# Design review of a nanobody against an HPt domain-containing protein

The starting design was a 120-residue nanobody (VHH) that sat against a helical surface of its target, an HPt domain-containing protein from Desulfovibrio subterraneus. All structures here were modeled, and every verdict on binding is a prediction drawn from the modeled interface, not a measurement.

Target sequence, possibly one domain of the protein: MNRPPVLNIHPVLLRLGDDKELFALLLDAFRMDAPKKLRRISGHMADNNYNNARIEAHALKGAAATVGAERIVLLAGELEDLMQQLAALSPSDMTDAITGSLATSAMLQQLASELEDLYEAIDKLHLIPSDPEPD

Starting nanobody: QVQLQESGGGLVQAGGSLRLSCAASGRTFGVKVMAWFRQTPGKEREFVAAIELSEGLTLYADSVKGRLTISRGNAKNTVSLQMNVLKPDDTAVYYCAAYAYPRGEPLKYWGQGTQVTVSS

Folding the sequences together gives this model.
């Protein structure tokens, strides 16, 4: 399976009218917000609040799509789908819930790793040119 | 559909060791977790251990913690269960399960089981 890019810049800039300053602001906002969303998902999972975890995963998916973080879009979507399935389980399916929680933990680790890769990609991005030195 | 094939069962004396293997084949692209369960006659299947295939995260039943170890095998979608310091109470049919988390039905798949017998 071919993987999407860590950060797909061109479609986002096209949608933003090539406004690189706005894109840089959106990337900064995402960088600050995404770890908070991951912590909230982890907290909801610790409390077996699958529906609230699903809502946060959906929000992370939307935020990632806005900035072109396509690997995170895919992983957050998979997490959202799993949370929906876990929220639908009856109490008699406890072994299914336990194994689902294990799959969830792995997805959260993958998301954390992909966020690190995204931050490296953002750090290498030059959206606003540096001014040349006077003299 | 996913097919599961267990192997490695047999007879062993108390205190001995055994290694079970399970391989998943067929439409395995959605399999995320593989697990071992066991069953004695007249009882419900009991959870033994599970492993998540991408990151290798594991979970164990309290009754087997420290004696049994689940790990990913050499081939894709293969897991093993290393069983040490075996007790007569470990005697059971051991079943492999694979969890795909629905792209379709069913949620999980079972192997045919392999007998483990621990003699006194």

Residues are numbered sequentially along each chain, not by an antibody scheme. The binder's CDR2 lay along the target from I98 to Q110, using E52, S54, E55, L57 and L59. In CDR3, Y101 reached target L82, T99, G100 and A103, while binder Y99, L107 and K108 gathered around target D96. V33 in CDR1 rested on target T99 and A103, and framework F37 met target T95. Each mutant was made from, and compared with, the best design so far, called the reference.

1. The first mutant combined S54R, E55Y and Y101F. Binder S54 and E55 had hydrogen-bonded to target Q110, with E55 also touching A106, and Y101 had rested on target L82, G100 and A103 while hydrogen-bonding to T99 and the G100 backbone. The mutant came out behind in the prediction. R54 formed a salt bridge with target E78, Y55 lay against target A106, M107 and Q110, and F101 shifted to target L82, L86 and T99. The lost hydrogen bonds may have outweighed the gains, though no single replacement could be blamed.

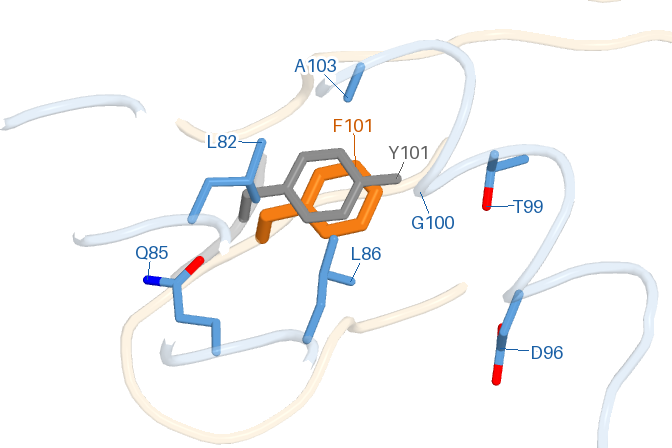
Y101F among target L82, L86, T99, G100 and A103, with the old side chain in gray, the new one in orange and target residues in blue. In every panel, a dashed line is a polar contact in that particular model; some don't hold up in repeat predictions, and the text doesn't count them.

2. S54G and E55G removed the CDR2 side chains that bonded to target Q110, and L107P replaced a CDR3 leucine touching target D96. Together they were predicted to diminish binding greatly. The nanobody could not be placed reliably on the target. Glycine loosens a backbone and proline restricts it, so either loop may have lost its preferred shape.

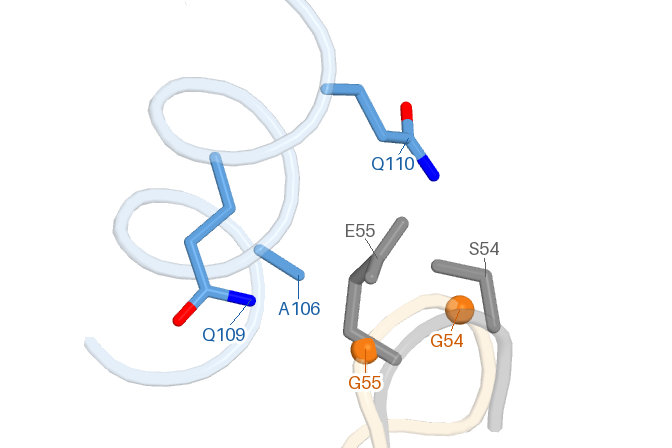
E55G and S54G, overlaid on the reference pose, beside target A106, Q109 and Q110.

3. E55L and Y101L put leucine in place of the glutamate at target A106 and Q110 and the tyrosine spanning target L82, T99, G100 and A103. The pair was predicted to be deleterious. L55 touched target A106, Q109 and Q110 without a hydrogen bond, and L101 kept only target L82. The loss at binder position 101 seemed the likelier cause, since leucine has neither the breadth of the ring nor its hydroxyl, but the replacements were not tested apart.

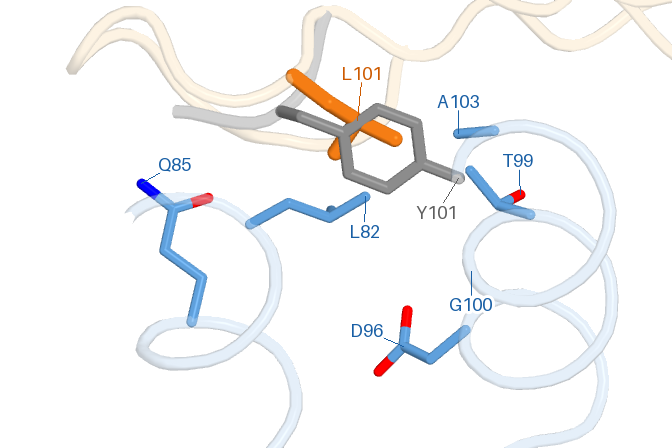
Y101L with target L82, T99, G100 and A103.

4. E55D shortened by one carbon the CDR2 side chain that touched target A106 and hydrogen-bonded to Q110. This mutant fell far behind the reference in the prediction and gave no dependable pose. Because the charge was unchanged, reach probably mattered: aspartate holds its carboxylate closer to the backbone and offers less aliphatic surface to the target helix.

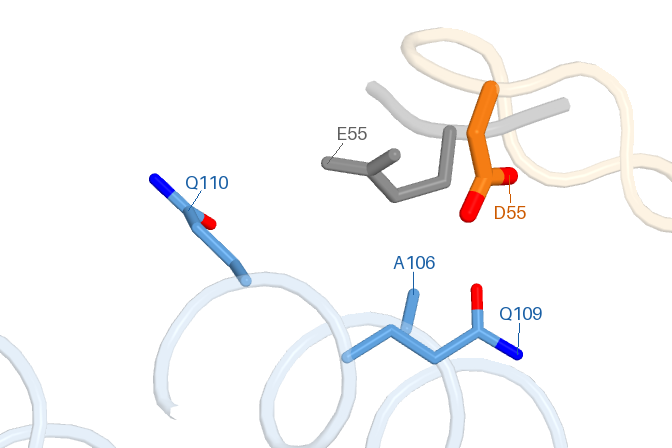
E55D next to target A106, Q109 and Q110.

5. L107R placed a positive charge on the CDR3 position that lay against target D96. It was predicted to be strongly deleterious. An arginine beside an aspartate might have formed a salt bridge, but there was no trustworthy complex in which to look for one. With binder K108 already paired to that aspartate, another long cation may have crowded the site.

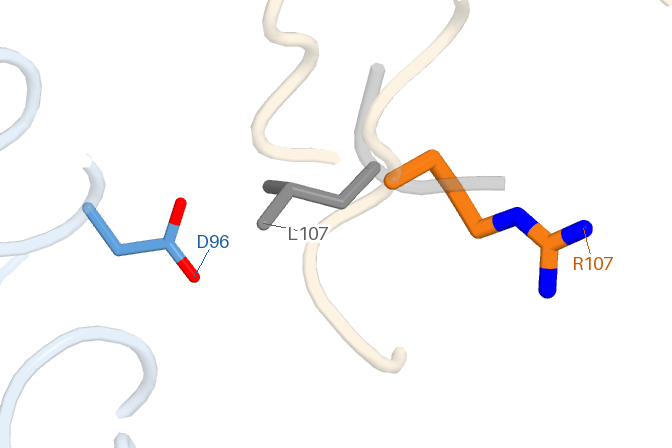
L107R beside target D96.

6. K108Y exchanged the CDR3 lysine that made a salt bridge with target D96 for an aromatic residue. The replacement was predicted to diminish binding. Y108 still touched the aspartate and hydrogen-bonded to it, but the ion pair was gone. A bulky neutral ring apparently suited this spot less well than lysine, although size and charge could not be separated as causes.

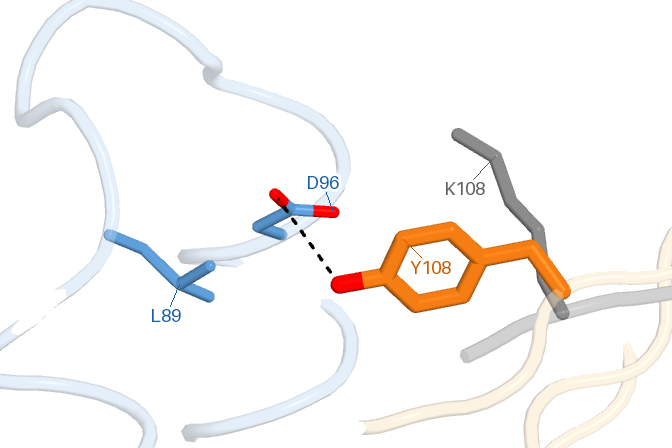
K108Y with target L89 and D96.

7. V33N made polar the CDR1 residue resting on target T99 and A103, while E52T shortened the CDR2 residue lying against target L102 and A106. The prediction put this mutant far behind, with no settled binding position. Both original residues had covered largely nonpolar parts of the helix, so an amide at one site or a shorter, branched side chain at the other may have spoiled the fit.

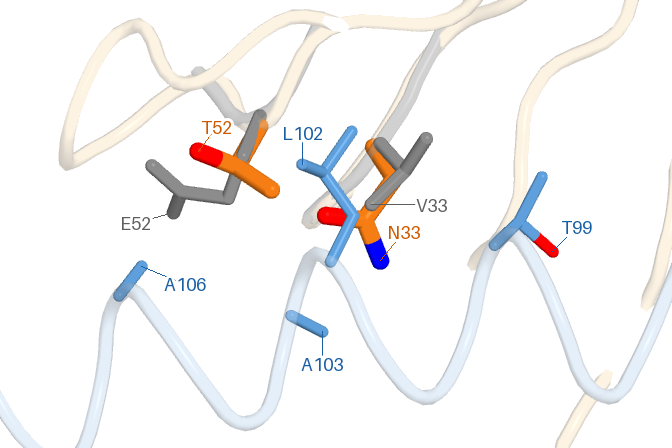
V33N and E52T, overlaid on the reference pose, with target T99, L102, A103 and A106.

8. E52W introduced a large indole where the CDR2 glutamate had met target L102 and A106. It was predicted to diminish binding sharply, and the arrangement of the complex became uncertain. Tryptophan can suit a nonpolar surface, but there was probably too little room for it between this loop and the helix.

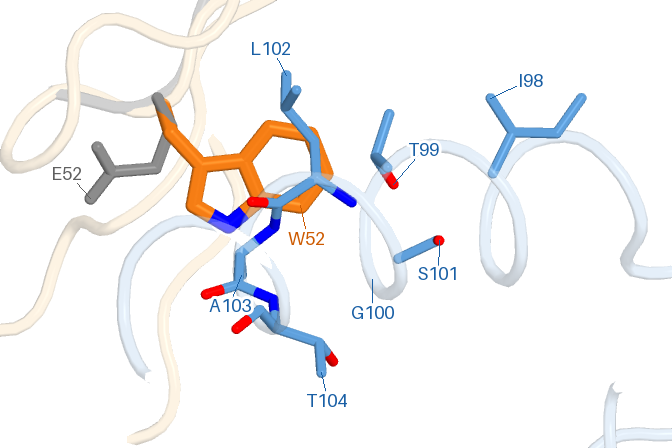
E52W, overlaid on the reference pose, against the target stretch from I98 to T104.

9. T58W enlarged a CDR2 residue that only grazed target L102, and K108R changed the salt-bridge partner of target D96 while keeping its charge. The combination was predicted to be highly deleterious. No credible pose emerged to explain why. Added bulk at either position was a possible cause, and the result did not show how arginine would have fared alone.

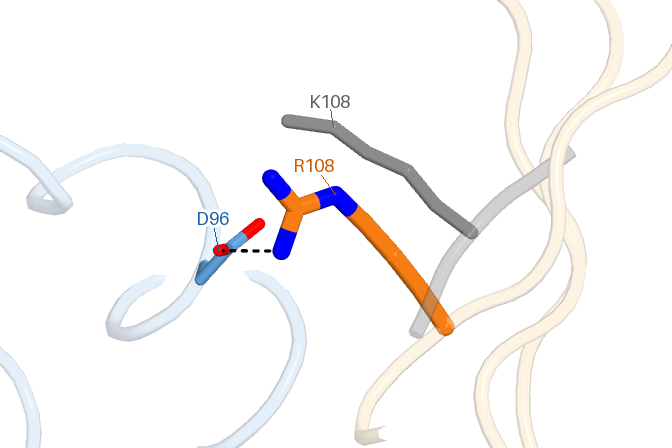
K108R next to target D96.

10. E55F, Y101F and K108A each removed a polar group: the carboxylate bonded to target Q110, the hydroxyl of the tyrosine bonded to target T99 and G100, and the amine paired with target D96. The mutant came out far behind in the prediction, and its placement was unreliable. Giving up directional interactions at all of these sites at once may have left too little to orient the nanobody.

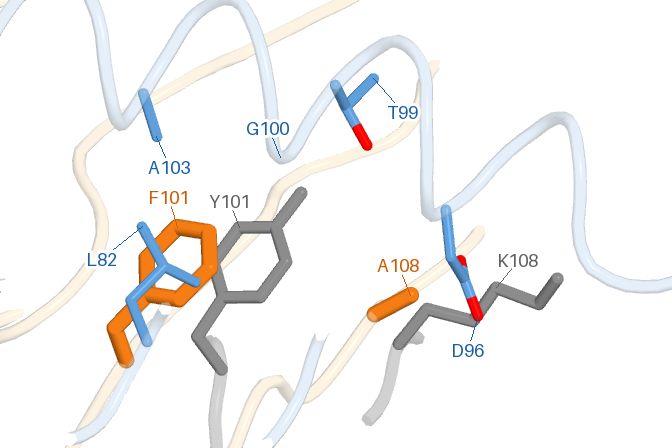
Y101F and K108A with target L82, D96, T99, G100 and A103.

11. L57V trimmed the CDR2 leucine that lay across target L102, S105, A106 and Q109, and K108G removed the side chain paired with target D96. Predicted binding was greatly diminished, and no new contacts could be assigned with confidence. Valine may have fallen short of the helix, or glycine may have made CDR3 too flexible.

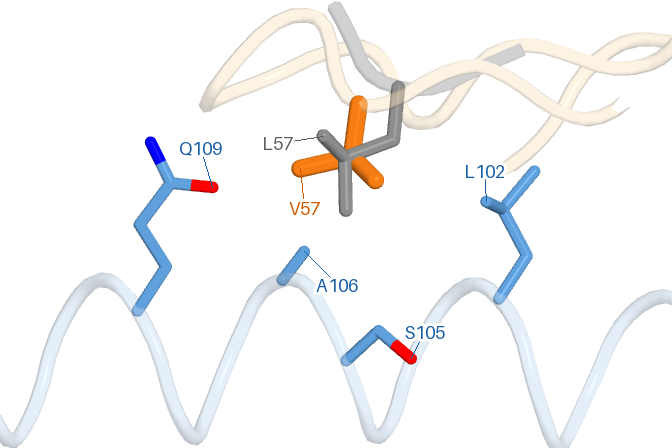
L57V facing target L102, S105, A106 and Q109.

12. S54N altered the serine bonded to target Q110, and Y101V put a small branched residue in place of the ring at target L82, T99, G100 and A103. The pair was predicted to be severely deleterious and yielded no convincing complex. Loss of the ring was a plausible cause, in line with mutant 3, though this mutant did not isolate it.

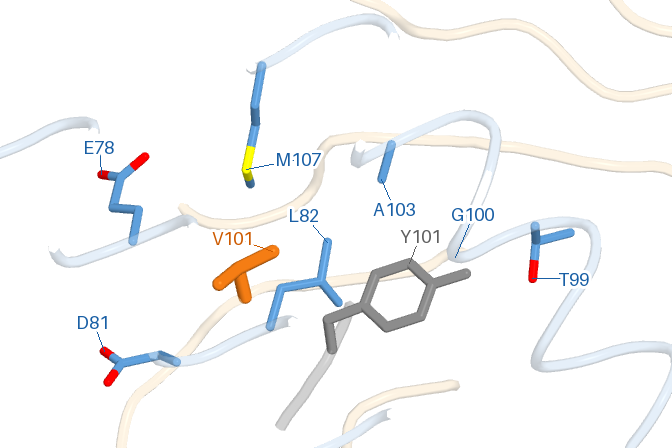
Y101V among target L82, T99, G100, A103 and M107.

13. L57N swapped the leucine covering target L102, S105, A106 and Q109 for a polar residue of similar size. The mutant came out behind in the prediction. N57 made a hydrogen bond to target Q109 but gave up the leucine's packing along the helix. That bond probably did not repay the lost nonpolar contact, since an amide can bond just as readily to water.

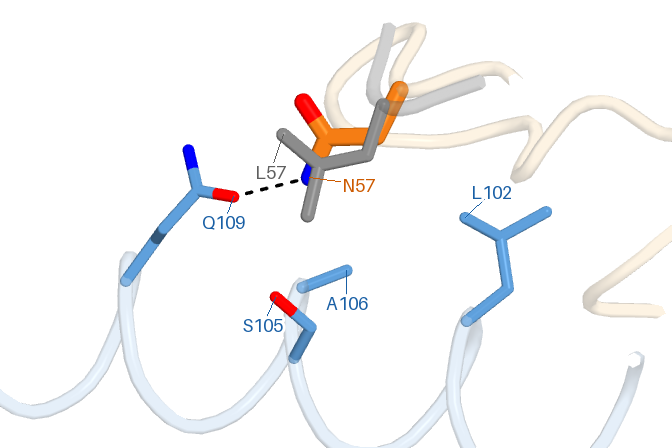
L57N alongside target L102, S105, A106 and Q109.

14. Y99N, Y101R and L107Y reworked CDR3. Binder Y99 had touched target D96 and T99, Y101 had occupied the site between target L82 and A103, and L107 had leaned on target D96. The set was predicted to diminish binding greatly, leaving no well-defined pose. Removing both original rings and bringing a charge toward a mostly nonpolar site may have been responsible. The starting design remained the reference.

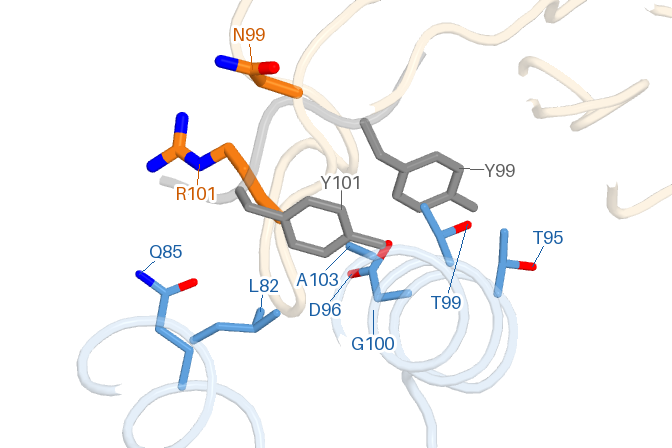
Y101R and Y99N with target L82, D96, T99, G100 and A103.

15. K32R changed a CDR1 lysine that had only brushed target E78. It was predicted to boost binding, and this mutant became the reference. R32 formed a salt bridge with target E78, lay against M107 and hydrogen-bonded to Q110. Elsewhere, binder E55 gained a hydrogen bond to target Q109 and binder P106 met target Q85, while Y99 lost contact with target D96. The charge was the same as before, so the benefit probably came from arginine's longer reach and its broad guanidinium group, which can engage several neighbors at once.

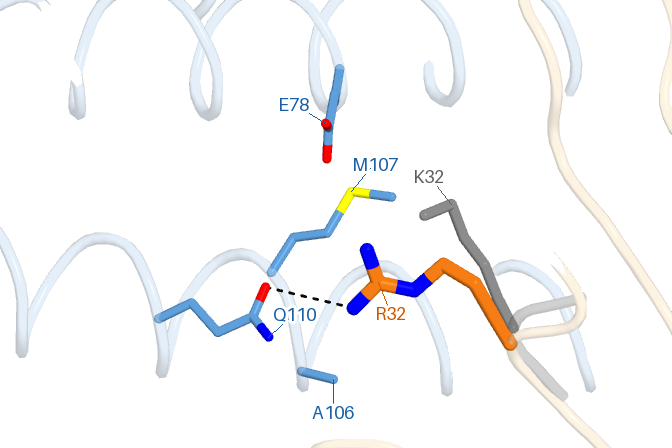
K32R with target E78, A106, M107 and Q110.

16. E55M and P106I were added to the design carrying R32. Binder E55 had touched target A106 and hydrogen-bonded to Q109 and Q110, and P106 in CDR3 had rested on target Q85. The pair was predicted to be beneficial, and both replacements were carried forward. M55 lay along target A106, Q109 and Q110 without those hydrogen bonds, and I106 stayed on target Q85. Binder Y99 regained target D96 and Y101 bonded to the target T99 backbone, while the backbone of binder P102 lost a bond to target Q85. Methionine may have preserved glutamate's long, unbranched reach, and removing the proline may have let CDR3 resettle, but their shares of the gain were unknown.

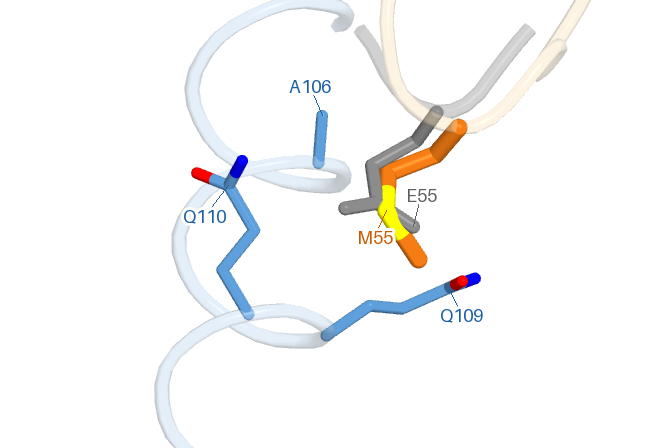
E55M beside target A106, Q109 and Q110.

17. R32Y and V33I changed adjacent CDR1 residues. In the reference, R32 had touched target M107 and hydrogen-bonded to Q110, and V33 had sat on target T99 and A103. The mutant came out far behind in the prediction, without a reliable pose, and neither replacement was kept. Tyrosine may have failed to reproduce arginine's polar interactions, or isoleucine's extra carbon may have overfilled a close contact.

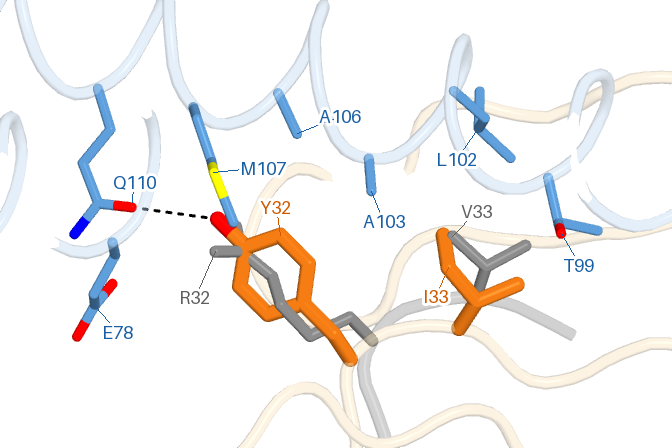
V33I and R32Y with target E78, T99, A103, M107 and Q110.

18. S54N, Y99F and K108S were made together. Binder S54 had hydrogen-bonded to target Q110, Y99 had touched target D96 and T99, and K108 had held the salt bridge to target D96. The mutant came out ahead in the prediction and became the reference. N54 only skimmed target Q110, and S108 made no lasting contact. F99 lay on target T95 and T99, binder I106 reached target D96, and framework W110 met target T95. Better packing around this part of the helix may have more than repaid the lost polar interactions, although no one replacement could be credited.

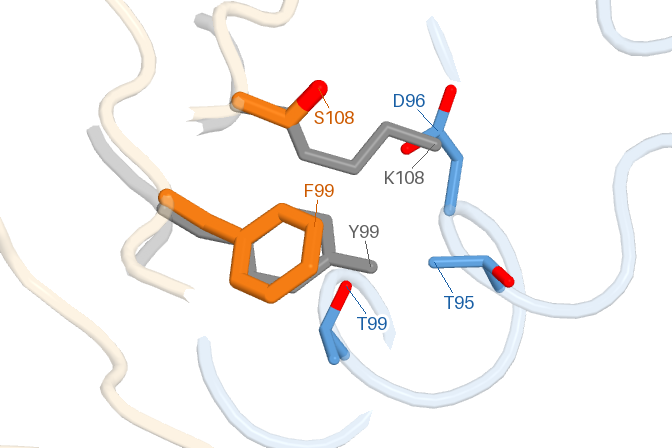
Y99F and K108S near target T95, D96 and T99.

Mutant 18 was the best design overall. It carried K32R, S54N, E55M, Y99F, P106I and K108S, came out far ahead of the starting design in the prediction, and had a confidently modeled interface.

Final nanobody: QVQLQESGGGLVQAGGSLRLSCAASGRTFGVRVMAWFRQTPGKEREFVAAIELNMGLTLYADSVKGRLTISRGNAKNTVSLQMNVLKPDDTAVYYCAAFAYPRGEILSYWGQGTQVTVSS

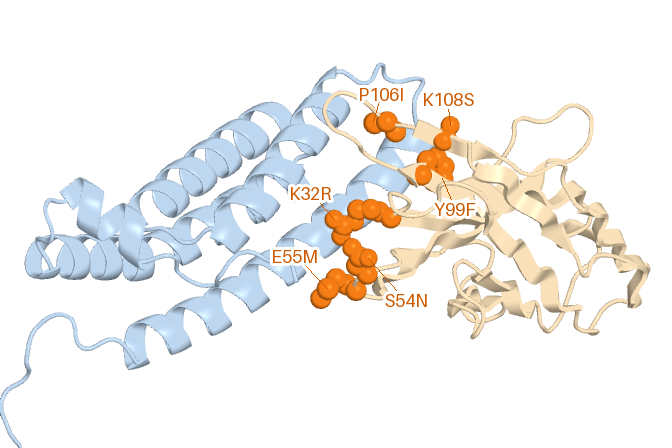
The whole final complex, with the target in pale blue, the binder in pale orange and side chains that differ from the start as orange spheres.

The predictions favored a binder that covered the target's helical face from T95 to Q110 with mostly nonpolar side chains, supported by well-placed polar groups. The clearest preference was for arginine at binder position 32, facing target E78, M107 and Q110, as this was the only gain traced to a single replacement. Tyrosine at 101 combined packing on target L82, G100 and A103 with a hydrogen bond to the T99 backbone. Every mutant that replaced it fell behind, though always with other changes present.

In CDR2, the predictions favored leucine at 57 and a long, flexible residue such as methionine at 55, both near target A106 and Q109. Binder V33 and E52 stayed against the middle of the helix, with L59 on target L102 and F47 on target I98. The binder's aromatic F37, F99 and W110 surrounded target T95, while I106 spanned target Q85 and D96 and binder R103 touched target D81. The original hydrogen bonds from positions 54 and 55 and the salt bridge from 108 were dispensable in suitable combinations.

The single replacements argued against aspartate at binder position 55, tryptophan at 52, asparagine at 57, arginine at 107 and tyrosine at 108. With less certainty, the combined ones argued against glycine in the contact loops and against changing V33. On this surface, the predictions appeared to favor reach and close fit over simply conserving a charge or adding a hydrogen bond.